# Substitutions in a minibinder against an HTH cro/C1-type domain-containing protein

Target sequence: MDDKETPRVGAAVRRRRRALSLTLAAVAERSGLSVPFLSQIENERARPSMRSLECIADALKTTAVELLDAGDAARTVDVVRAAAYADDPGAPTGVRALVRGEHQMHADEFTGEHDAGRELVLRNDALLYVADGTVEVEAEGRAYRLERGDTLYLSGGVRHRWRASGPGTRVLVVSVAPHMEATEQ

Starting binder: SDEDDEATARLIERIARALARIVKRLRRATGGRSRPLNKMLKFLRYLLAVGAEGISFEQFAEFLRQFFQ

The two are predicted to dock like this:
């Protein structure tokens, strides 16, 4: 597996440690790992084994799964390169994630033909932008044809279906992430 | 023993690869919007990158359960 695609945990470990007001020495004592090794992990210079990650998670009163989930989200600036998409064999064909981790925003790029074959509903608000080609949308009993440069705003809960029928179609869908409480005030 | 631990790690890694393929297909079917599937794929990719040495089948199962709670 390409090291560029391997999830990172270092920033999440550092963030959690600092949130608990713990020193590296304190975490080392709790986890049984050395201070130099923990420093390397936090600075993304070493990747902990699953066993070491569990030990760190226990020391930080969390789980390995939560640290991995938070890893990319702990970054304040994150560049997602188009070339890296070509190297991800697990990505859905014609779908590229533009945001890594659990941020407030979720965003995907769809290229080429796309049709889920069913109605969709997103929990939170979304914006669909046609970067190239043509998209057909059905929502609230009406049909819309969107061309290059057109947008469609969907409030959370609106049932819709969209499809792209041409190989040159490129669509960006940006939404408030599913875990966000979009309407709670 | 060390030999049993290595055999266990190799088998877990084989299972993780197969599971990762299944999870990838399910993610495609849900448009990448399922948080549990996204988390599970991230975990499986990490495990395969660092290896499963020192992980028992019980621990592996416990990791997997966490995605659906």
């Amino acid at each position: 597996m390409d090291d560029k695609e391997t999830p990172r945990v270092g920033a999440a470990v550092r963030r959690r440690r600092r949130a608990l007001s713990l020193t590296l020495a304190a975490v080392a004592e709790r986890s049984g790992l050395s201070v130099p090794f923990l420093s390397q992990i936090e600075n993304e210079r070493a990747r902990p084994s699953m066993r070491s990650l569990e030990c760190i998670a226990d020391a930080l009163k969390t789980t390995a799964v939560e640290l991995l989930d938070a890893g990319d989200a702990a970054r304040t600036v994150d560049v997602v390169r188009a070339a890296a998409y070509a190297d991800d064999p697990g990505a859905p064909t014609g779908v590229r994630a533009l945001v890594r981790g659990e941020h407030q925003m979720h965003a995907d790029e769809f290229t080429g033909e796309h049709d889920a074959g069913r109605e969709l509903v997103l929990r939170n608000d979304a914006l669909l932008y046609v970067a190239d080609g043509t998209v057909e949308v059905e929502a609230e009993g009406r049909a819309y044809r969107l061309e290059r440069g057109d947008t469609l705003y969907l409030s959370g809960g609106v049932r819709h279906r969209w499809r792209a029928s041409g190989p040159g179609t490129r669509v960006l869908v940006v939404s408030v992430a599913p875990h966000m409480e979009a309407t709670e005030q | 023993s060390d030999e049993d631990d290595e055999a266990t790690a190799r088998l877990i890694e084989r299972i993780a690869r197969a599971l990762a393929r299944i999870v990838k297909r399910l993610r495609r079917a849900t448009g990448g919007r399922s948080r549990p599937l996204n988390k599970m794929l991230k975990f499986l990719r990490y495990l395969l990158a660092v290896g499963a040495e020192g992980i028992s089948f019980e621990q592996f199962a416990e990791f997997l359960r966490q995605f659906f709670q």

All structures and changes in binding described here are computed predictions, and none has been confirmed by measurement.

## L to E at position 11

The binder's L11, in helix 1, has no lasting contact with the target. Which direction does predicted affinity move with E there?

Result: It stays about level, so the starting design remains the current lead. E11 also makes no lasting contact. The binder's R45 loses its salt bridge to target D88, suggesting that this pairing is dispensable.

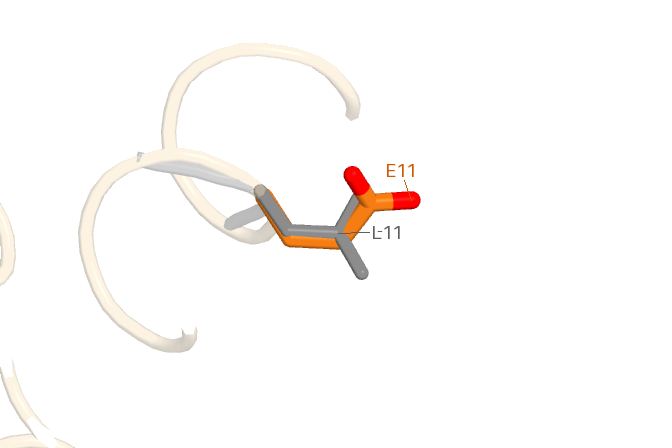
L to E at position 11, with the old binder overlaid on the new pose and no target residue near enough to draw; close-ups show old side chains in gray, new ones in orange and target residues in blue. The close-ups each come from a single predicted structure, whose polar contacts are dashed; the discussion ignores those that don't recur across predictions.

## F to L at position 63

In binder helix 3, F63 rests against target M50 and E54. What happens to modelled binding with L?

Result: It weakens. L63 still meets E54 but no longer M50, probably because it lacks the ring's reach. The binder also loses the R33 hydrogen bond to target H106 and the R45 bridge to target D88.

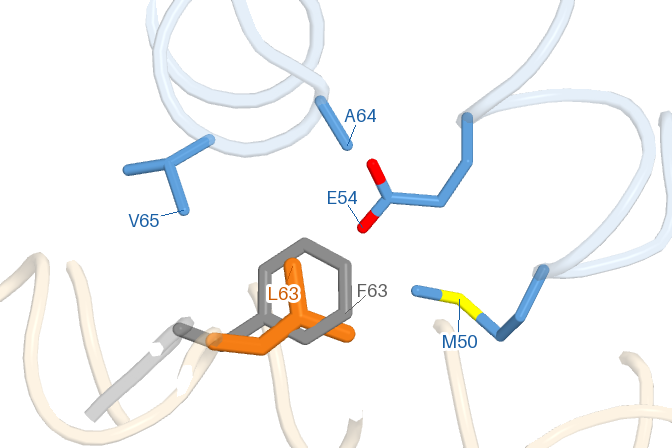
F to L at position 63, beside target M50 and E54.

## F to K at position 63

Is it good or bad for predicted binding to put a positive charge where the binder's F63 meets target M50 and E54?

Result: Bad. K63 forms a salt bridge with E54 but gives up M50, and the binder's Q66 leaves target V65. An exposed charge pair seems a poor trade for covering nonpolar surface.

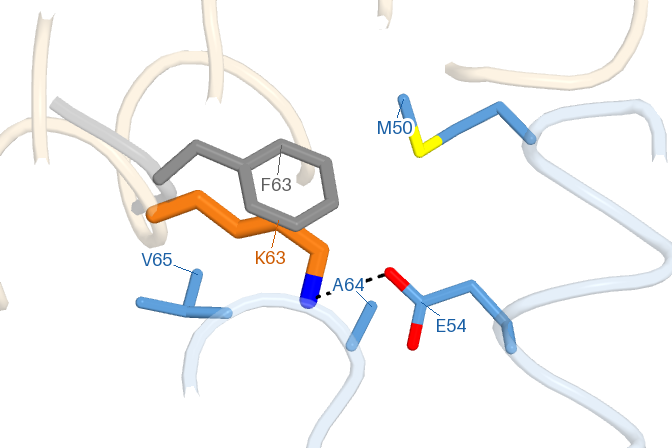
F to K at position 63, beside target M50 and E54.

## R to Q at position 27 and Q to Y at position 66

The binder's R27 (helix 1) grazes target G90, and its Q66 (helix 3) lies against target V65. How does this variant stack up against the current lead in predicted binding?

Result: Behind it. Neither new residue holds a contact, and the binder's R45 loses target D88. Losing the V65 contact may be the larger cost, but the substitutions are not separated.

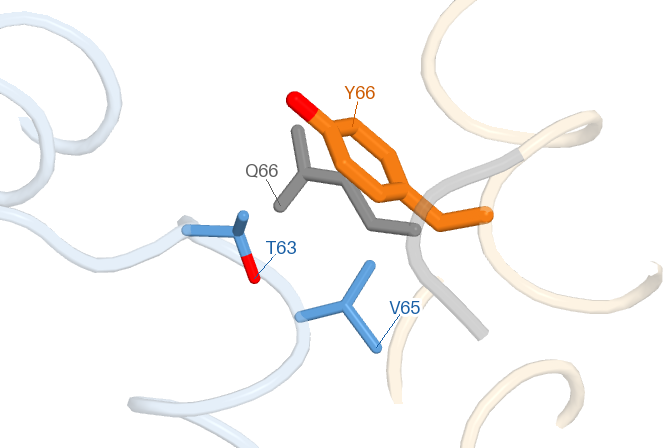
Q to Y at position 66, near target T63 and V65.

## R to M at position 35 and F to A at position 43

In binder helix 2, R35 forms salt bridges with target D69 and E102, while F43 touches target M50. Which way does computed affinity move with both replaced?

Result: Sharply downward, with no reliable placement of the binder. Methionine cannot form those bridges and alanine leaves a gap where the ring sits, so either could be responsible.

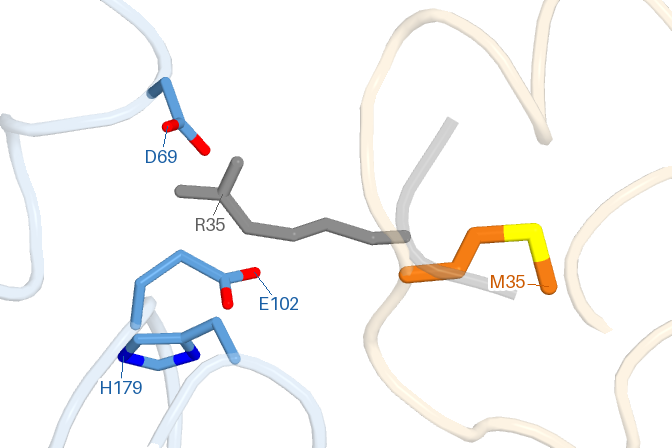
R to M at position 35, overlaid on the earlier design's pose, near target D69 and E102.

## R to M at position 27 and V to L at position 50

The binder's R27 only skims target G90, while V50, in helix 2, sits against target S49 and M50. What happens to predicted binding with these substitutions?

Result: It gets much weaker, and the modelled arrangement becomes uncertain. Leucine may be too long for valine's place, although the substitution at 27 could contribute.

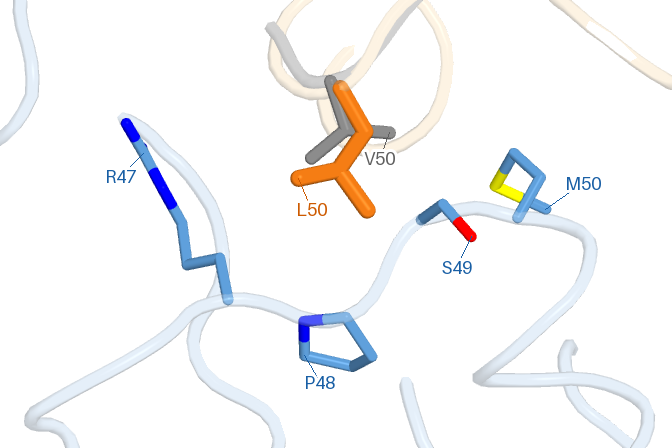
V to L at position 50, overlaid on the earlier design's pose, near target S49 and M50.

## F to L at position 43 and F to Y at position 63

Both binder rings touch target M50, and F63 also meets target E54. Is this pair of substitutions good or bad for modelled binding?

Result: Neither. L43 lightly brushes target M50, V65 and L68. Y63 keeps the ring's contacts and adds a hydrogen bond to E54. Keeping M50 covered may explain why tyrosine is tolerated where leucine and lysine are not.

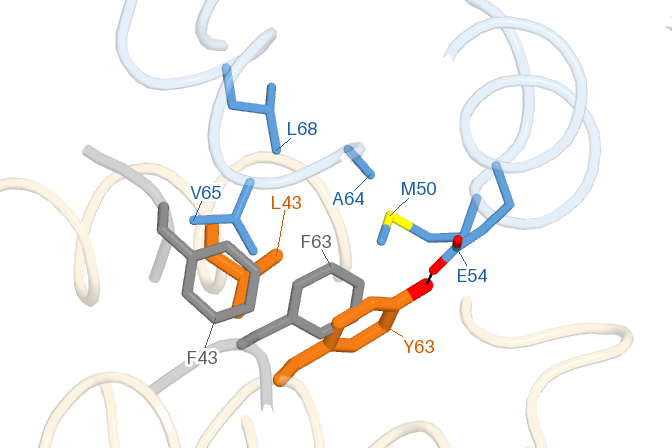
F to Y at position 63 and F to L at position 43, among target M50, E54, V65 and L68.

## R to S at position 33 and I to M at position 55

Both sit in binder loops. R33 hydrogen-bonds to target H106 and pairs with target D108, while I55 touches target M50. How does the variant's predicted binding compare with the current lead's?

Result: Roughly level. S33 merely grazes target P178, and M55 keeps a nonpolar side chain on M50. Elsewhere, binder Y46 gains contact with target P48, while binder R35, R45 and L47 lose contacts. The polar links of R33 appear nonessential.

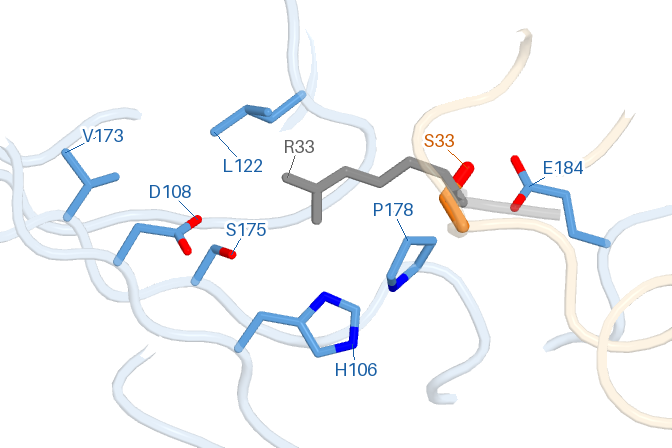
R to S at position 33, near target H106, D108 and P178.

## R to H at position 27 and R to Q at position 45

The binder's R27 brushes target G90. Its R45, in helix 2, lies against target M1 and P7 and pairs with target D88. Where does predicted affinity go without these arginines?

Result: It stays about put. H27 holds no contact, and Q45 keeps only P7. Binder Y46 gains contact with target P48, and binder R33 loses its hydrogen bond. Position 45 apparently does not need a charge.

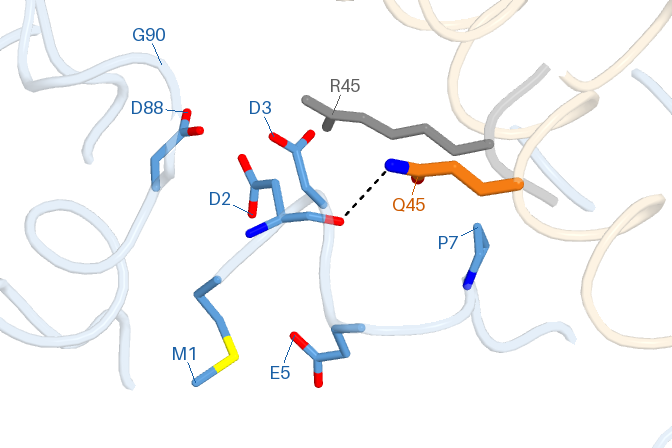
R to Q at position 45, near target M1, P7 and D88.

## R to V at position 28 and F to Y at position 63

The binder's R28, in helix 1, leans on target P92, and its F63 meets target M50 and E54. What happens to computed binding?

Result: It is roughly unchanged. V28 loses P92, binder R45 loses target D88, and Y63 again keeps M50 while hydrogen-bonding to E54. These changes may each be minor, or they may cancel.

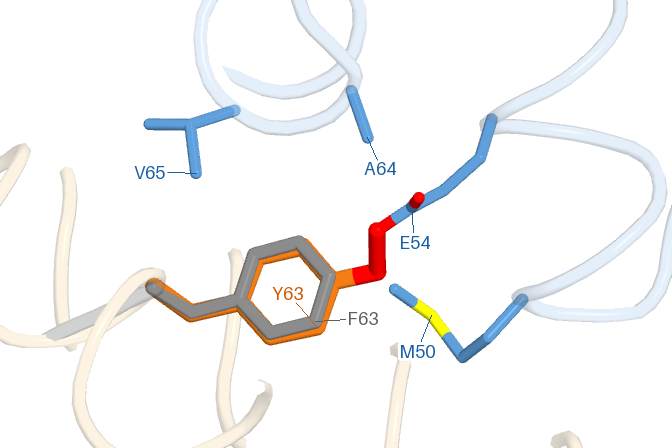
F to Y at position 63, with the old binder overlaid on the new pose, beside target M50 and E54.

## R to P at position 45

The binder's R45 reaches target M1, P7 and D88 from within helix 2. Is proline there good or bad for predicted binding?

Result: Very bad, and no dependable complex emerges. Proline lacks the backbone NH that a helix uses for hydrogen bonding, so it probably distorts the helix carrying much of the interface.

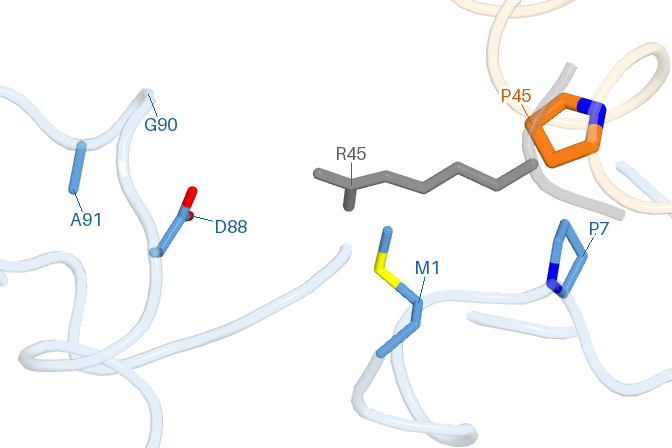
R to P at position 45, near target M1, P7 and D88.

## R to V at position 45 and E to G at position 53

This variant replaces the binder's R45, which contacts target M1, P7 and D88, and E53, a loop residue with no regular target contact. How does its modelled binding stack up?

Result: Far behind the current lead, with the binder's position left unresolved. Valine branches close to the backbone and suits helices poorly, while glycine may loosen the loop. Either could be the cause.

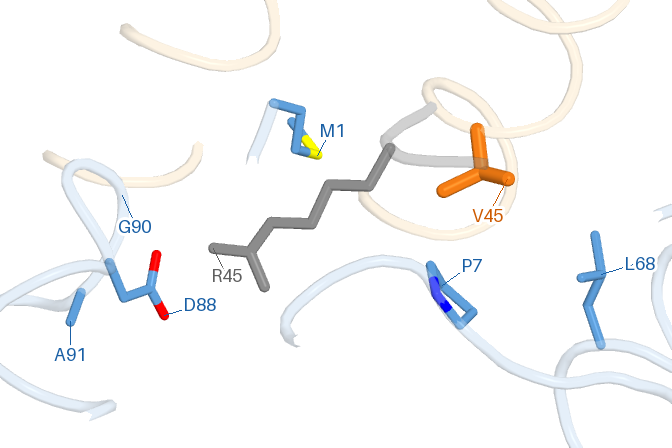
R to V at position 45, overlaid on the earlier design's pose, near target M1, P7 and D88.

## R to K at position 45

Which direction does predicted affinity move if lysine replaces the binder's R45 beside target M1, P7 and D88?

Result: Hardly at all. K45 keeps P7 and pairs with target E5 instead of D88, while binder R33 loses its hydrogen bond. Arginine, glutamine and lysine are all flexible and comfortable in helices, which may be what this position needs.

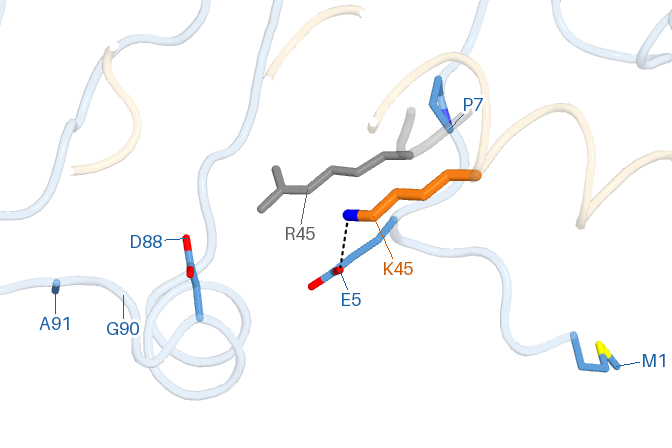
R to K at position 45, near target E5, P7 and D88.

## V to W at position 50

The binder's V50 sits against target S49 and M50. What happens to predicted binding with tryptophan there?

Result: It drops steeply, and the binder cannot be placed with confidence. Together with the leucine variant, this suggests a tight site with little room beyond valine.

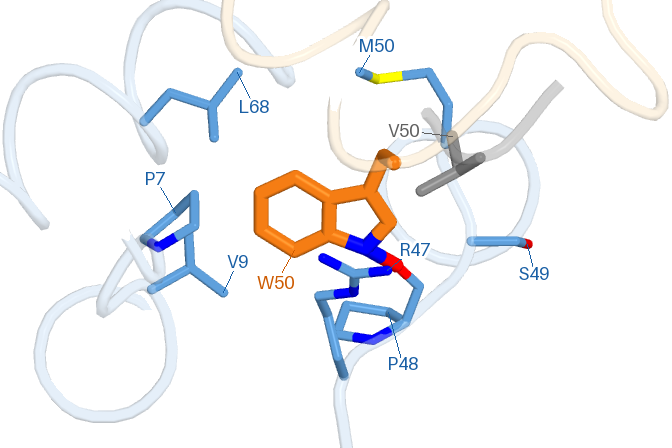
V to W at position 50, near target R47, P48, S49 and M50.

## F to A at position 67

The binder's F67, in helix 3, rests on target V65. Is alanine there good or bad for computed binding?

Result: Good, and this variant becomes the current lead. A67 only grazes V65, but binder F63 now reaches it, and binder Y46 gains contact with target P48. Binder R35 no longer lies against target E102. Removing the ring may let neighboring side chains settle closer to the target.

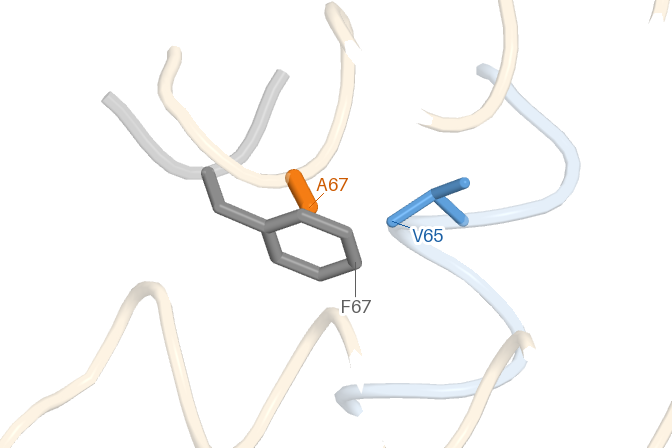
F to A at position 67, beside target V65.

## E to A at position 6 and F to L at position 43

The binder's E6, in helix 1, makes no lasting target contact, and its F43 touches target M50. How does this variant compare in predicted binding with the current lead, which carries A67?

Result: It comes out ahead and becomes the current lead. A6 makes no lasting contact either. L43 lies against target V65, which binder F63 now leaves. Leucine may fit better with the ring at 67 gone, and alanine may steady helix 1, but neither substitution is tested alone.

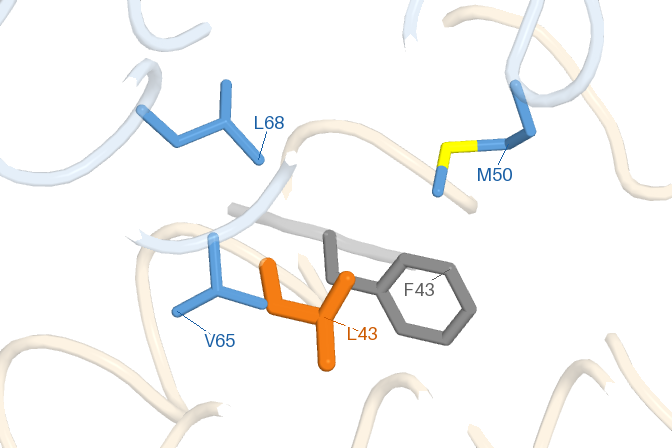
F to L at position 43, among target M50, V65 and L68.

## R to N at position 28 and A to Y at position 49

The binder's R28 rests on target P92, and its A49, in helix 2, touches target T6. Which way does modelled affinity move?

Result: Downward. N28 only skims target D88, A91 and P92. Y49 contacts target T6 and R47, and binder R33 gains contact with target H106. Since an earlier variant tolerates losing R28, crowding by tyrosine is plausible, though asparagine could also weaken helix 1.

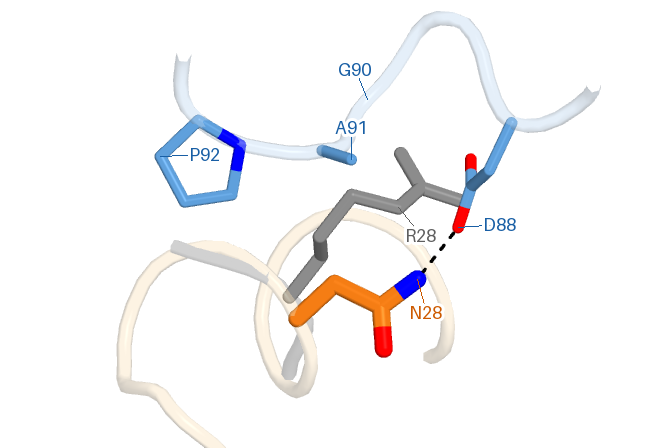
R to N at position 28, with the old binder overlaid on the new pose, near target D88, A91 and P92.

## A to E at position 29 and Q to T at position 59

The binder's A29, in helix 1, has no regular target contact, and its Q59, in helix 3, brushes target E54. What happens to predicted binding?

Result: It gets weaker. E29 gains no contact and T59 still brushes E54, so the contacts do not explain the decline.

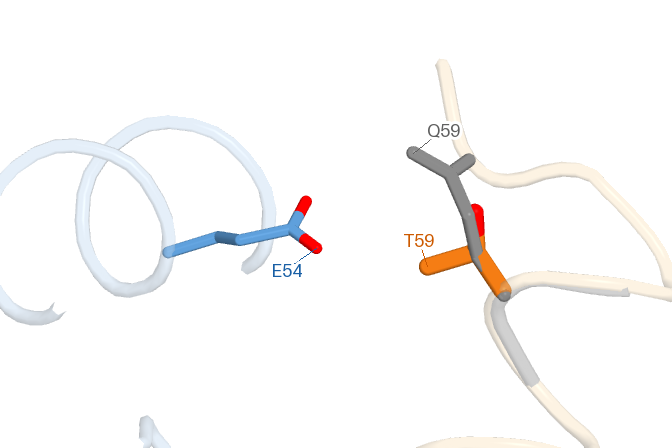
Q to T at position 59, with the old binder overlaid on the new pose, near target E54.

## What this target wants from a binder

The best design carries E to A at position 6, F to L at position 43 and F to A at position 67. Its predicted binding is far better than the starting design's, and its interface is modelled with confidence.

Final binder: SDEDDAATARLIERIARALARIVKRLRRATGGRSRPLNKMLKLLRYLLAVGAEGISFEQFAEFLRQAFQ

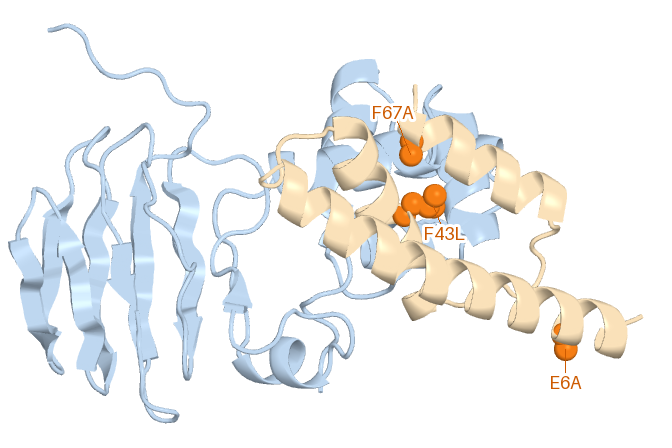
The final complex, with the target in pale blue, the binder in pale orange and the side chains that differ from the start as orange spheres.

The predictions favor nonpolar cover around target M50, supplied by binder Y46, L47, V50, I55 and F63. Y46, which no variant replaces, also meets target P7, L53 and L68 and hydrogen-bonds to the backbone of target P48. Position 63 does best with an aromatic ring, F or Y, and position 50 with compact valine. Near target V65, the favored combination is binder L43, Q66 and a small A67.

Beside this patch, binder R35, K39 and K42 bring positive charges to target D69, with K39 also pairing with target E66 and K42 with target D72. These bridges are retained, but none is tested alone. Binder position 45 accepts a flexible, helix-friendly side chain against target P7, and the arginines at 28 and 33 appear less essential.

The predictions argue against proline at binder position 45, extra bulk at 50, and leucine or lysine at 63. Valine at 45, tyrosine at 49 or 66, and the joint loss of R35 and the large side chain at 43 also warrant caution, though that evidence comes only from paired substitutions.